# A nanobody interface on the repressor YtrA

An isoleucine presented its greasy side chain from a helix otherwise rich in charged residues, at the site modelled here on YtrA, an HTH-type transcriptional repressor from Caproiciproducens sp. NJN-50. The binder was a nanobody (VHH), and a script chose its mutations. All structures and outcomes below were computed, and none was measured in an assay.

Target sequence: MDIIIRSSGGPIYEQIVTQVRQAVLRGELKAGDPLPSMRALASDLRVSVITTKRAYEELEREGIVESMVGRGSFITGRDPGHLRDEGLRQVRAAAENAVDTARRYGIEETVMLEIVREIYGGMDNE

Starting nanobody: QVQLVESGGGLVQPGGSLRLSCAASGFTFSRSAMNWYRQVPGQGLEWVTSISYDGDTDYADSVKGRFTVSRDNPKSTVSLQMNSLKPEDTGVYYCMAMDEFSSRPDHWGQGTQVTVSS

In silico complex, binder last:
Amino acid sequence: MDIIIRSSGGPIYEQIVTQVRQAVLRGELKAGDPLPSMRALASDLRVSVITTKRAYEELEREGIVESMVGRGSFITGRDPGHLRDEGLRQVRAAAENAVDTARRYGIEETVMLEIVREIYGGMDNE
Amino acid sequence: QVQLVESGGGLVQPGGSLRLSCAASGFTFSRSAMNWYRQVPGQGLEWVTSISYDGDTDYADSVKGRFTVSRDNPKSTVSLQMNSLKPEDTGVYYCMAMDEFSSRPDHWGQGTQVTVSS
């Protein structure tokens, strides 16, 4: 599992959660795949165990990971389509707000699309 | 530069209490997880408890219910309240800091001795 910690990426536990979620959504991590223990991951990333514990607790709360006493943590067998659907729902809500704003100021669709492309381009440079 | 200074150790009878303190300087305390470790005679270094930058806590099973960790960000201190102490708790207690926003080297204090004996 390839987790990359960036100084500009916010709290490390959030960076771990985001990257695992993305790996599941991309099919790079599959149902039943084992995760390293919280202590092993903390050692590998050179972070505190409380950081990796918090990340795994959040992943469990999101239904991405299950932990079994004495056996470790695993990618859940739940269909990741719910994660994609929730993500699309949030994106749609944000886009609706942006379009409403654009309509109030007479901003055309082509300008909106260009703004979206610029935003994606800025993220790639990070 | 970076300093972690533990205090509050001492000799106490079984069943007694101690409160350890760790004074921190030279780094951004509010962005760091703070940890307590102990070196028990005849054993390796053992994790005792941690407190995250925003106050979430975790404890080793051997100390749950007896020890309470807390932090005071304005004063850059972390404290460990140790109740119902046992001879098995005897050791040198170390404060350790790790940044929770970047992968930086950990910082260790010099330790404070806790002795639980009749």

Numbering runs sequentially along each chain and follows no antibody scheme.

The target's site comprised a helix bearing I50, T51, K53, R54, E57, E58 and R61, the preceding loop with R46, V47 and S48, and an N-terminal patch of S7, G10, P11, I12 and Y13. In the starting model, the nanobody's CDR2 lay against the helix and P11, CDR3 spanned the N-terminal patch and the loop, and N35 of CDR1 hydrogen-bonded to the target's S48.

## CDR3 and the neighbouring part of CDR2

The first variant combined E100L and S103W in CDR3, and the modelled interface deteriorated sharply. The binder's E100 had made a backbone-to-backbone hydrogen bond with the target's I12 and another hydrogen bond to T51, while S103 had bonded to the backbone of L45. Two polar side chains became hydrophobic, one of them much larger, and the nanobody could no longer be placed reliably. Either mutation could have been responsible, and the starting design was kept.

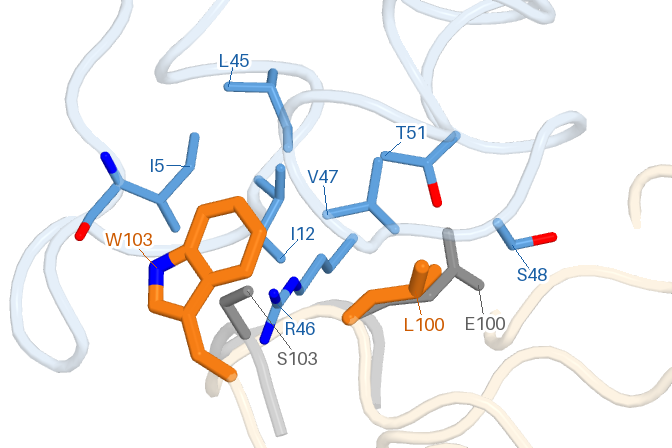
E100L and S103W laid onto the earlier pose near the target's I12, L45 and T51, with old side chains in gray, new ones in orange and target residues in blue. Here and below, any dashes link polar atoms that lie close in one sampled model; the text goes by what most predictions agree on, which may be fewer bonds.

S52F, in CDR2, was computed to be favorable. The serine had touched only the target's I50, whereas the phenylalanine lay against both I50 and R54, plausibly because a broad ring can cover an aliphatic side chain and an arginine together. The pose shifted as well. The binder's N35 and framework Y37 came against I50, and D56 formed a salt bridge with R54, while the packing of S50 on I50, D58 on K53 and M98 on V47 was lost. This variant became the best design so far.

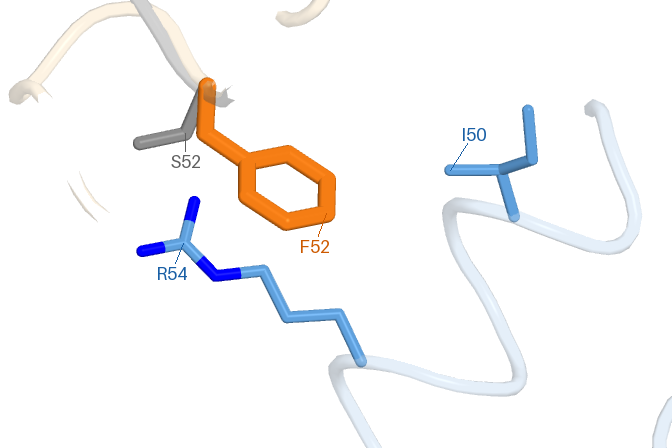
S52F beside the target's I50 and R54, with the old binder laid onto the new pose.

With S102D in CDR3, the modelled interaction stayed about as strong as before. The serine only grazed the target's I12, and the aspartate grazed S7 and I12. The new charge apparently had little to gain or disturb at this fringe position, and it was not carried forward.

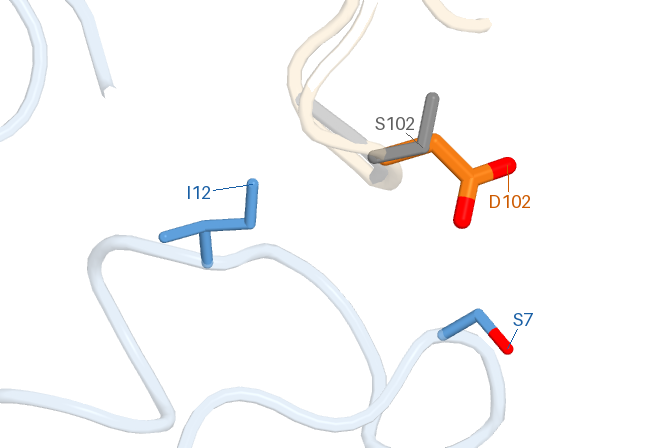
S102D near the target's S7 and I12.

Next door, F101N was expected to hurt badly. The binder's phenylalanine had rested on the target's G10 and P11, where a glycine and a proline ring offer a good bed for an aromatic side chain. With the smaller, polar asparagine, no dependable pose emerged, suggesting that this packing helped anchor CDR3. F101 stayed.

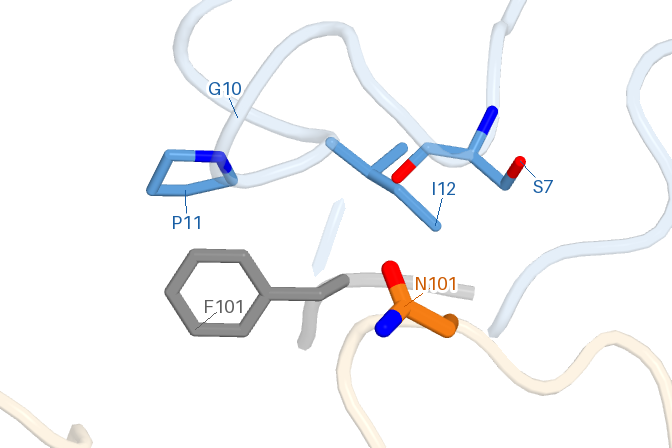
F101N laid onto the earlier pose, by the target's G10 and P11.

E100M also made the modelled interaction much weaker. In the best design so far, the binder's E100 kept its backbone bond with the target's I12 and formed a salt bridge with R54. Methionine has similar reach but no charge, and the variant's placement became uncertain. Since methionine can make the same backbone bond, the loss probably came from the side chain, which may have helped hold the loop in position. The glutamate was retained.

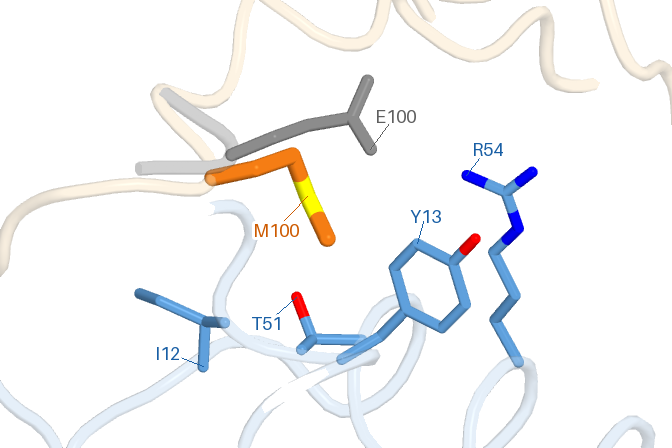
E100M laid onto the earlier pose, among the target's I12, Y13, T51 and R54.

## Around I50 and the charged face of the helix

N35D, in CDR1, was computed to be strongly unfavorable. The asparagine had packed against the target's I50, but the aspartate scarcely reached it. The pose moved, and the binder's Y37 and M98 lost I50 too. Because the two side chains are nearly the same size, the likely cause was the cost of putting a charge beside a hydrophobic residue. The mutation was dropped.

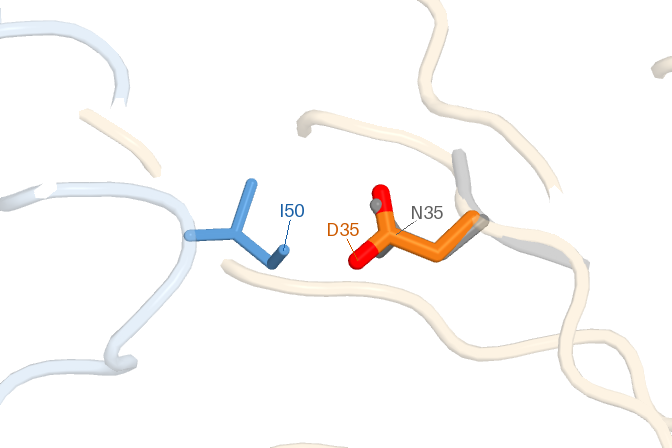
N35D next to the target's I50.

The modelled interface improved with M98V in CDR3. Methionine and valine both packed on the target's S48 and I50. Elsewhere, the binder's framework W47 gained contact with K53, and F52 lost contact with I50. These changes did not clearly explain the gain, though a compact, less flexible side chain may have fitted the space more easily. V98 joined F52 in the best design so far.

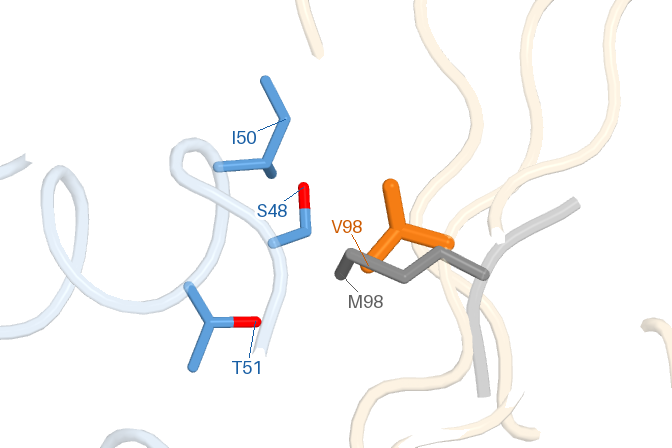
M98V with the target's S48, I50 and T51.

Together, D56M and D58M in CDR2 were expected to help. The binder's D56 had formed a salt bridge with the target's R54, and D58 one with K53, although D58 also sat near the like-charged E57. Now M56 packed on R54, and M58 on K53 and E57. F52 regained I50, while E100 lost its salt bridge with R54.

Long charged side chains have hydrocarbon stems that methionine can lie along. That packing, with relief of the repulsion from E57, may have outweighed the lost salt bridges, which are often worth little when exposed to water. Both mutations were carried forward, and their separate contributions remained unknown.

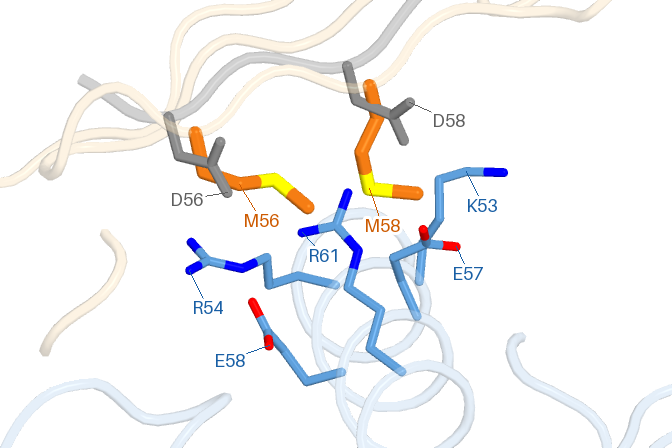
D56M and D58M facing the target's K53, R54 and E57.

## The CDR loops across P11, I50 and R54

Tried again on this background, S102D made no appreciable difference to predicted binding. As before, the binder's serine brushed the target's I12, and the aspartate brushed S7 and I12. Serine remained in place.

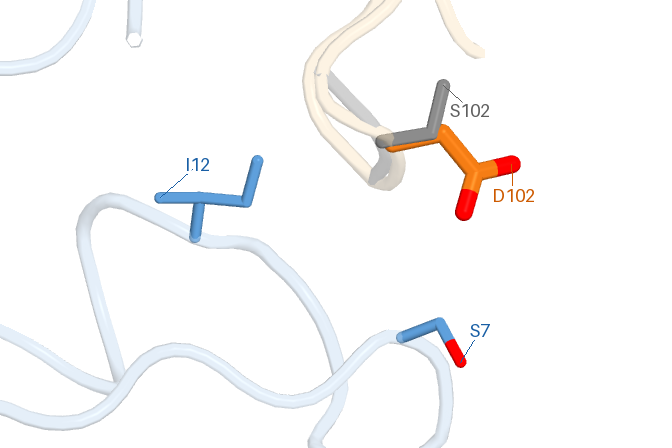
S102D in the methionine-bearing design, near the target's S7 and I12.

The modelled interaction got weaker when D54E in CDR2 was paired with V98L in CDR3. E54 preserved the salt bridge with the target's R54 and added a hydrogen bond to Y13, and L98 packed on S48 and I50 as valine had. The binder's W47 gained I50 and M58 gained R54, but N35 and Y37 both lost I50. The longer side chains may have disturbed the fit around I50, although neither could be blamed individually. Both were discarded.

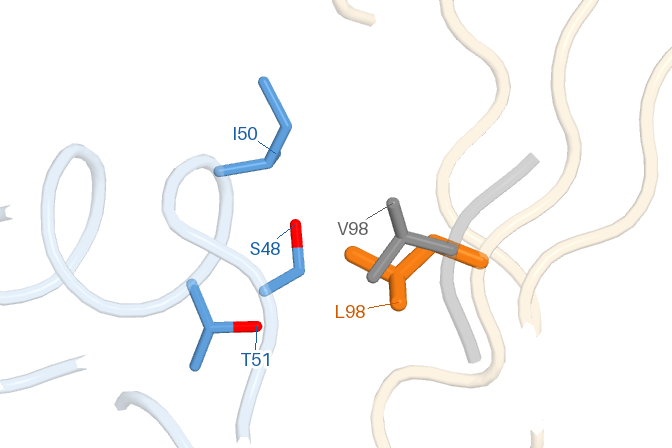
V98L, one of this variant's two mutations, beside the target's S48, I50 and T51.

A variant with F52P and Y53D in CDR2 was computed to be highly unfavorable. The binder's F52 had covered the target's I50 and R54, and Y53 had rested on P11. Without the two rings, the model settled on no trustworthy pose. Lost packing, the new charge or proline's constraint on the backbone could each have contributed, and the aromatic pair was kept.

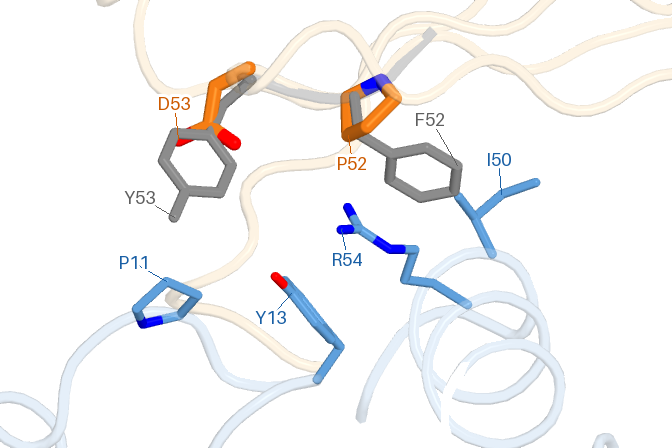
F52P and Y53D laid onto the earlier pose, near the target's P11, I50 and R54.

N35M in CDR1 with D106T in CDR3 caused a large deterioration of the modelled interface. M35 still packed on the target's I50, while T106 made no consistent contact where the aspartate had skimmed S48. The binder's S50 gained I50, but Y37 lost it. Methionine may have crowded Y37 away, or D106 may have supported the shape of CDR3. The variant could not distinguish these explanations and was set aside.

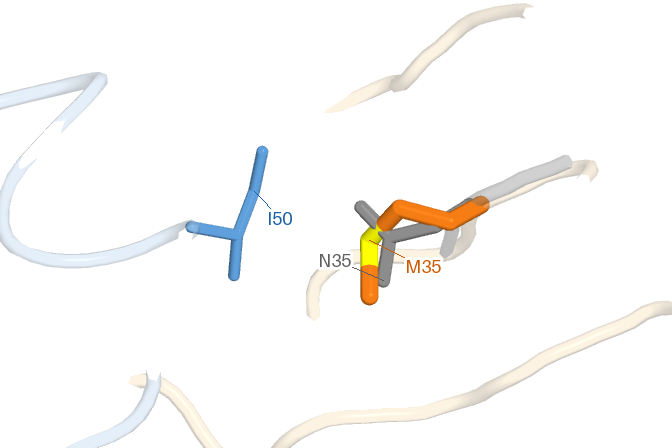
N35M, one of this variant's two mutations, against the target's I50.

D54P was expected to hurt severely. The binder's aspartate had formed a salt bridge with the target's R54, whereas proline had no lasting contact, and the neighbouring Y53 came off P11. Proline probably both removed a useful charge pair and bent the CDR2 turn, so D54 stayed.

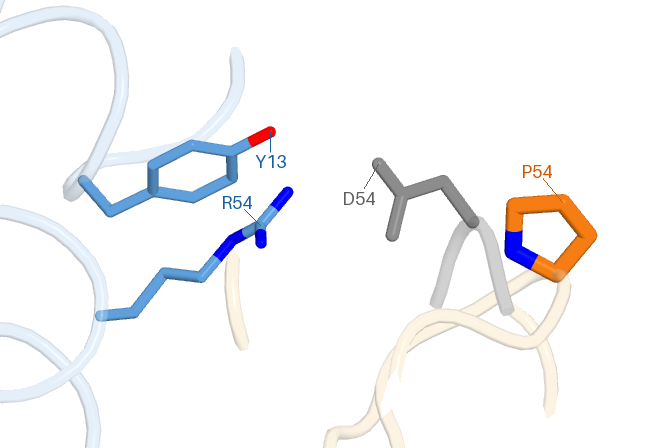
D54P near the target's Y13 and R54.

Y53H left the modelled interface essentially unchanged. Histidine packed on the target's P11 just as the binder's tyrosine had, suggesting that a smaller flat ring was enough. With nothing gained, tyrosine was retained.

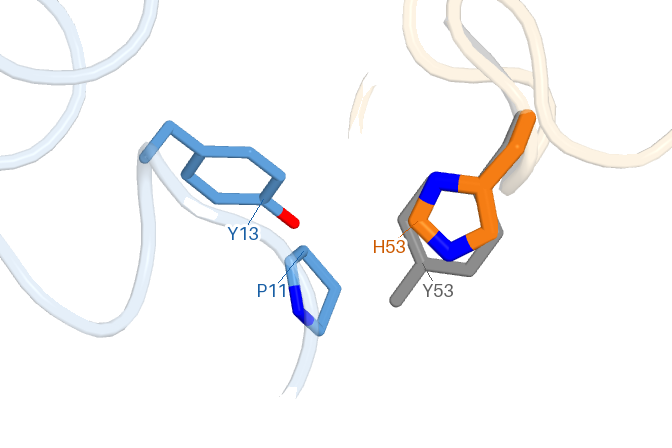
Y53H by the target's P11 and Y13.

Under F52L, the modelled interaction became far weaker. Leucine kept the contact with the target's R54 but not with I50, and the binder's Y37 lost I50 as well. Hydrophobicity alone was evidently insufficient, and the breadth of the phenylalanine ring may have steadied the arrangement around this helix. The mutation was not adopted.

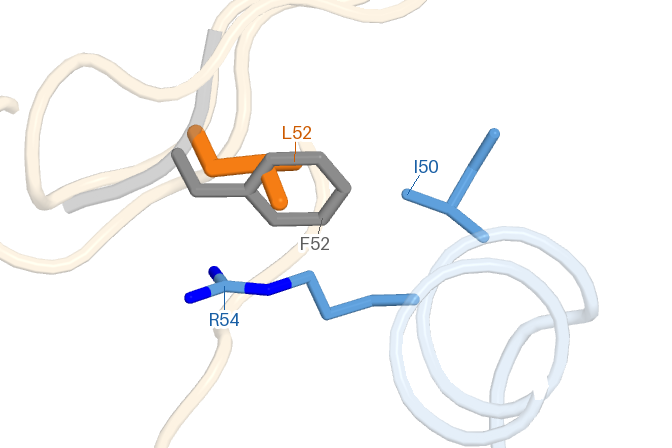
F52L beside the target's I50 and R54.

## The whole interface

The best design overall carried S52F, D56M, D58M and M98V. Its predicted binding was far better than that of the starting nanobody, and its interface was modelled with confidence.

Final nanobody: QVQLVESGGGLVQPGGSLRLSCAASGFTFSRSAMNWYRQVPGQGLEWVTSIFYDGMTMYADSVKGRFTVSRDNPKSTVSLQMNSLKPEDTGVYYCMAVDEFSSRPDHWGQGTQVTVSS

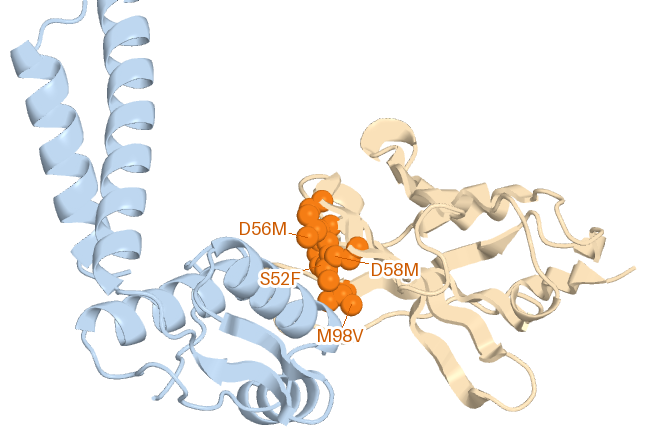
The final complex, with the target in pale blue, the binder in pale orange and the side chains that differ from the start as orange spheres.

The predictions favored surrounding the target's I50 with uncharged side chains: the binder's N35, Y37, an aromatic F52 and a compact V98. Every variant that lost the contact between Y37 and I50 was computed to be unfavorable. Along the target's K53, R54 and E57, they favored packing by W47 and the methionine pair at 56 and 58, with D54 keeping a salt bridge to R54. At the N-terminal patch, they favored F101 over the target's G10 and P11, a tyrosine or histidine ring at binder position 53, and glutamate at 100, whose backbone paired with I12. Position 102 accepted serine or aspartate equally.

The predictions argued against a negative charge at binder position 35, leucine at 52, proline at 54, a hydrophobic replacement for E100 and a small polar replacement for F101.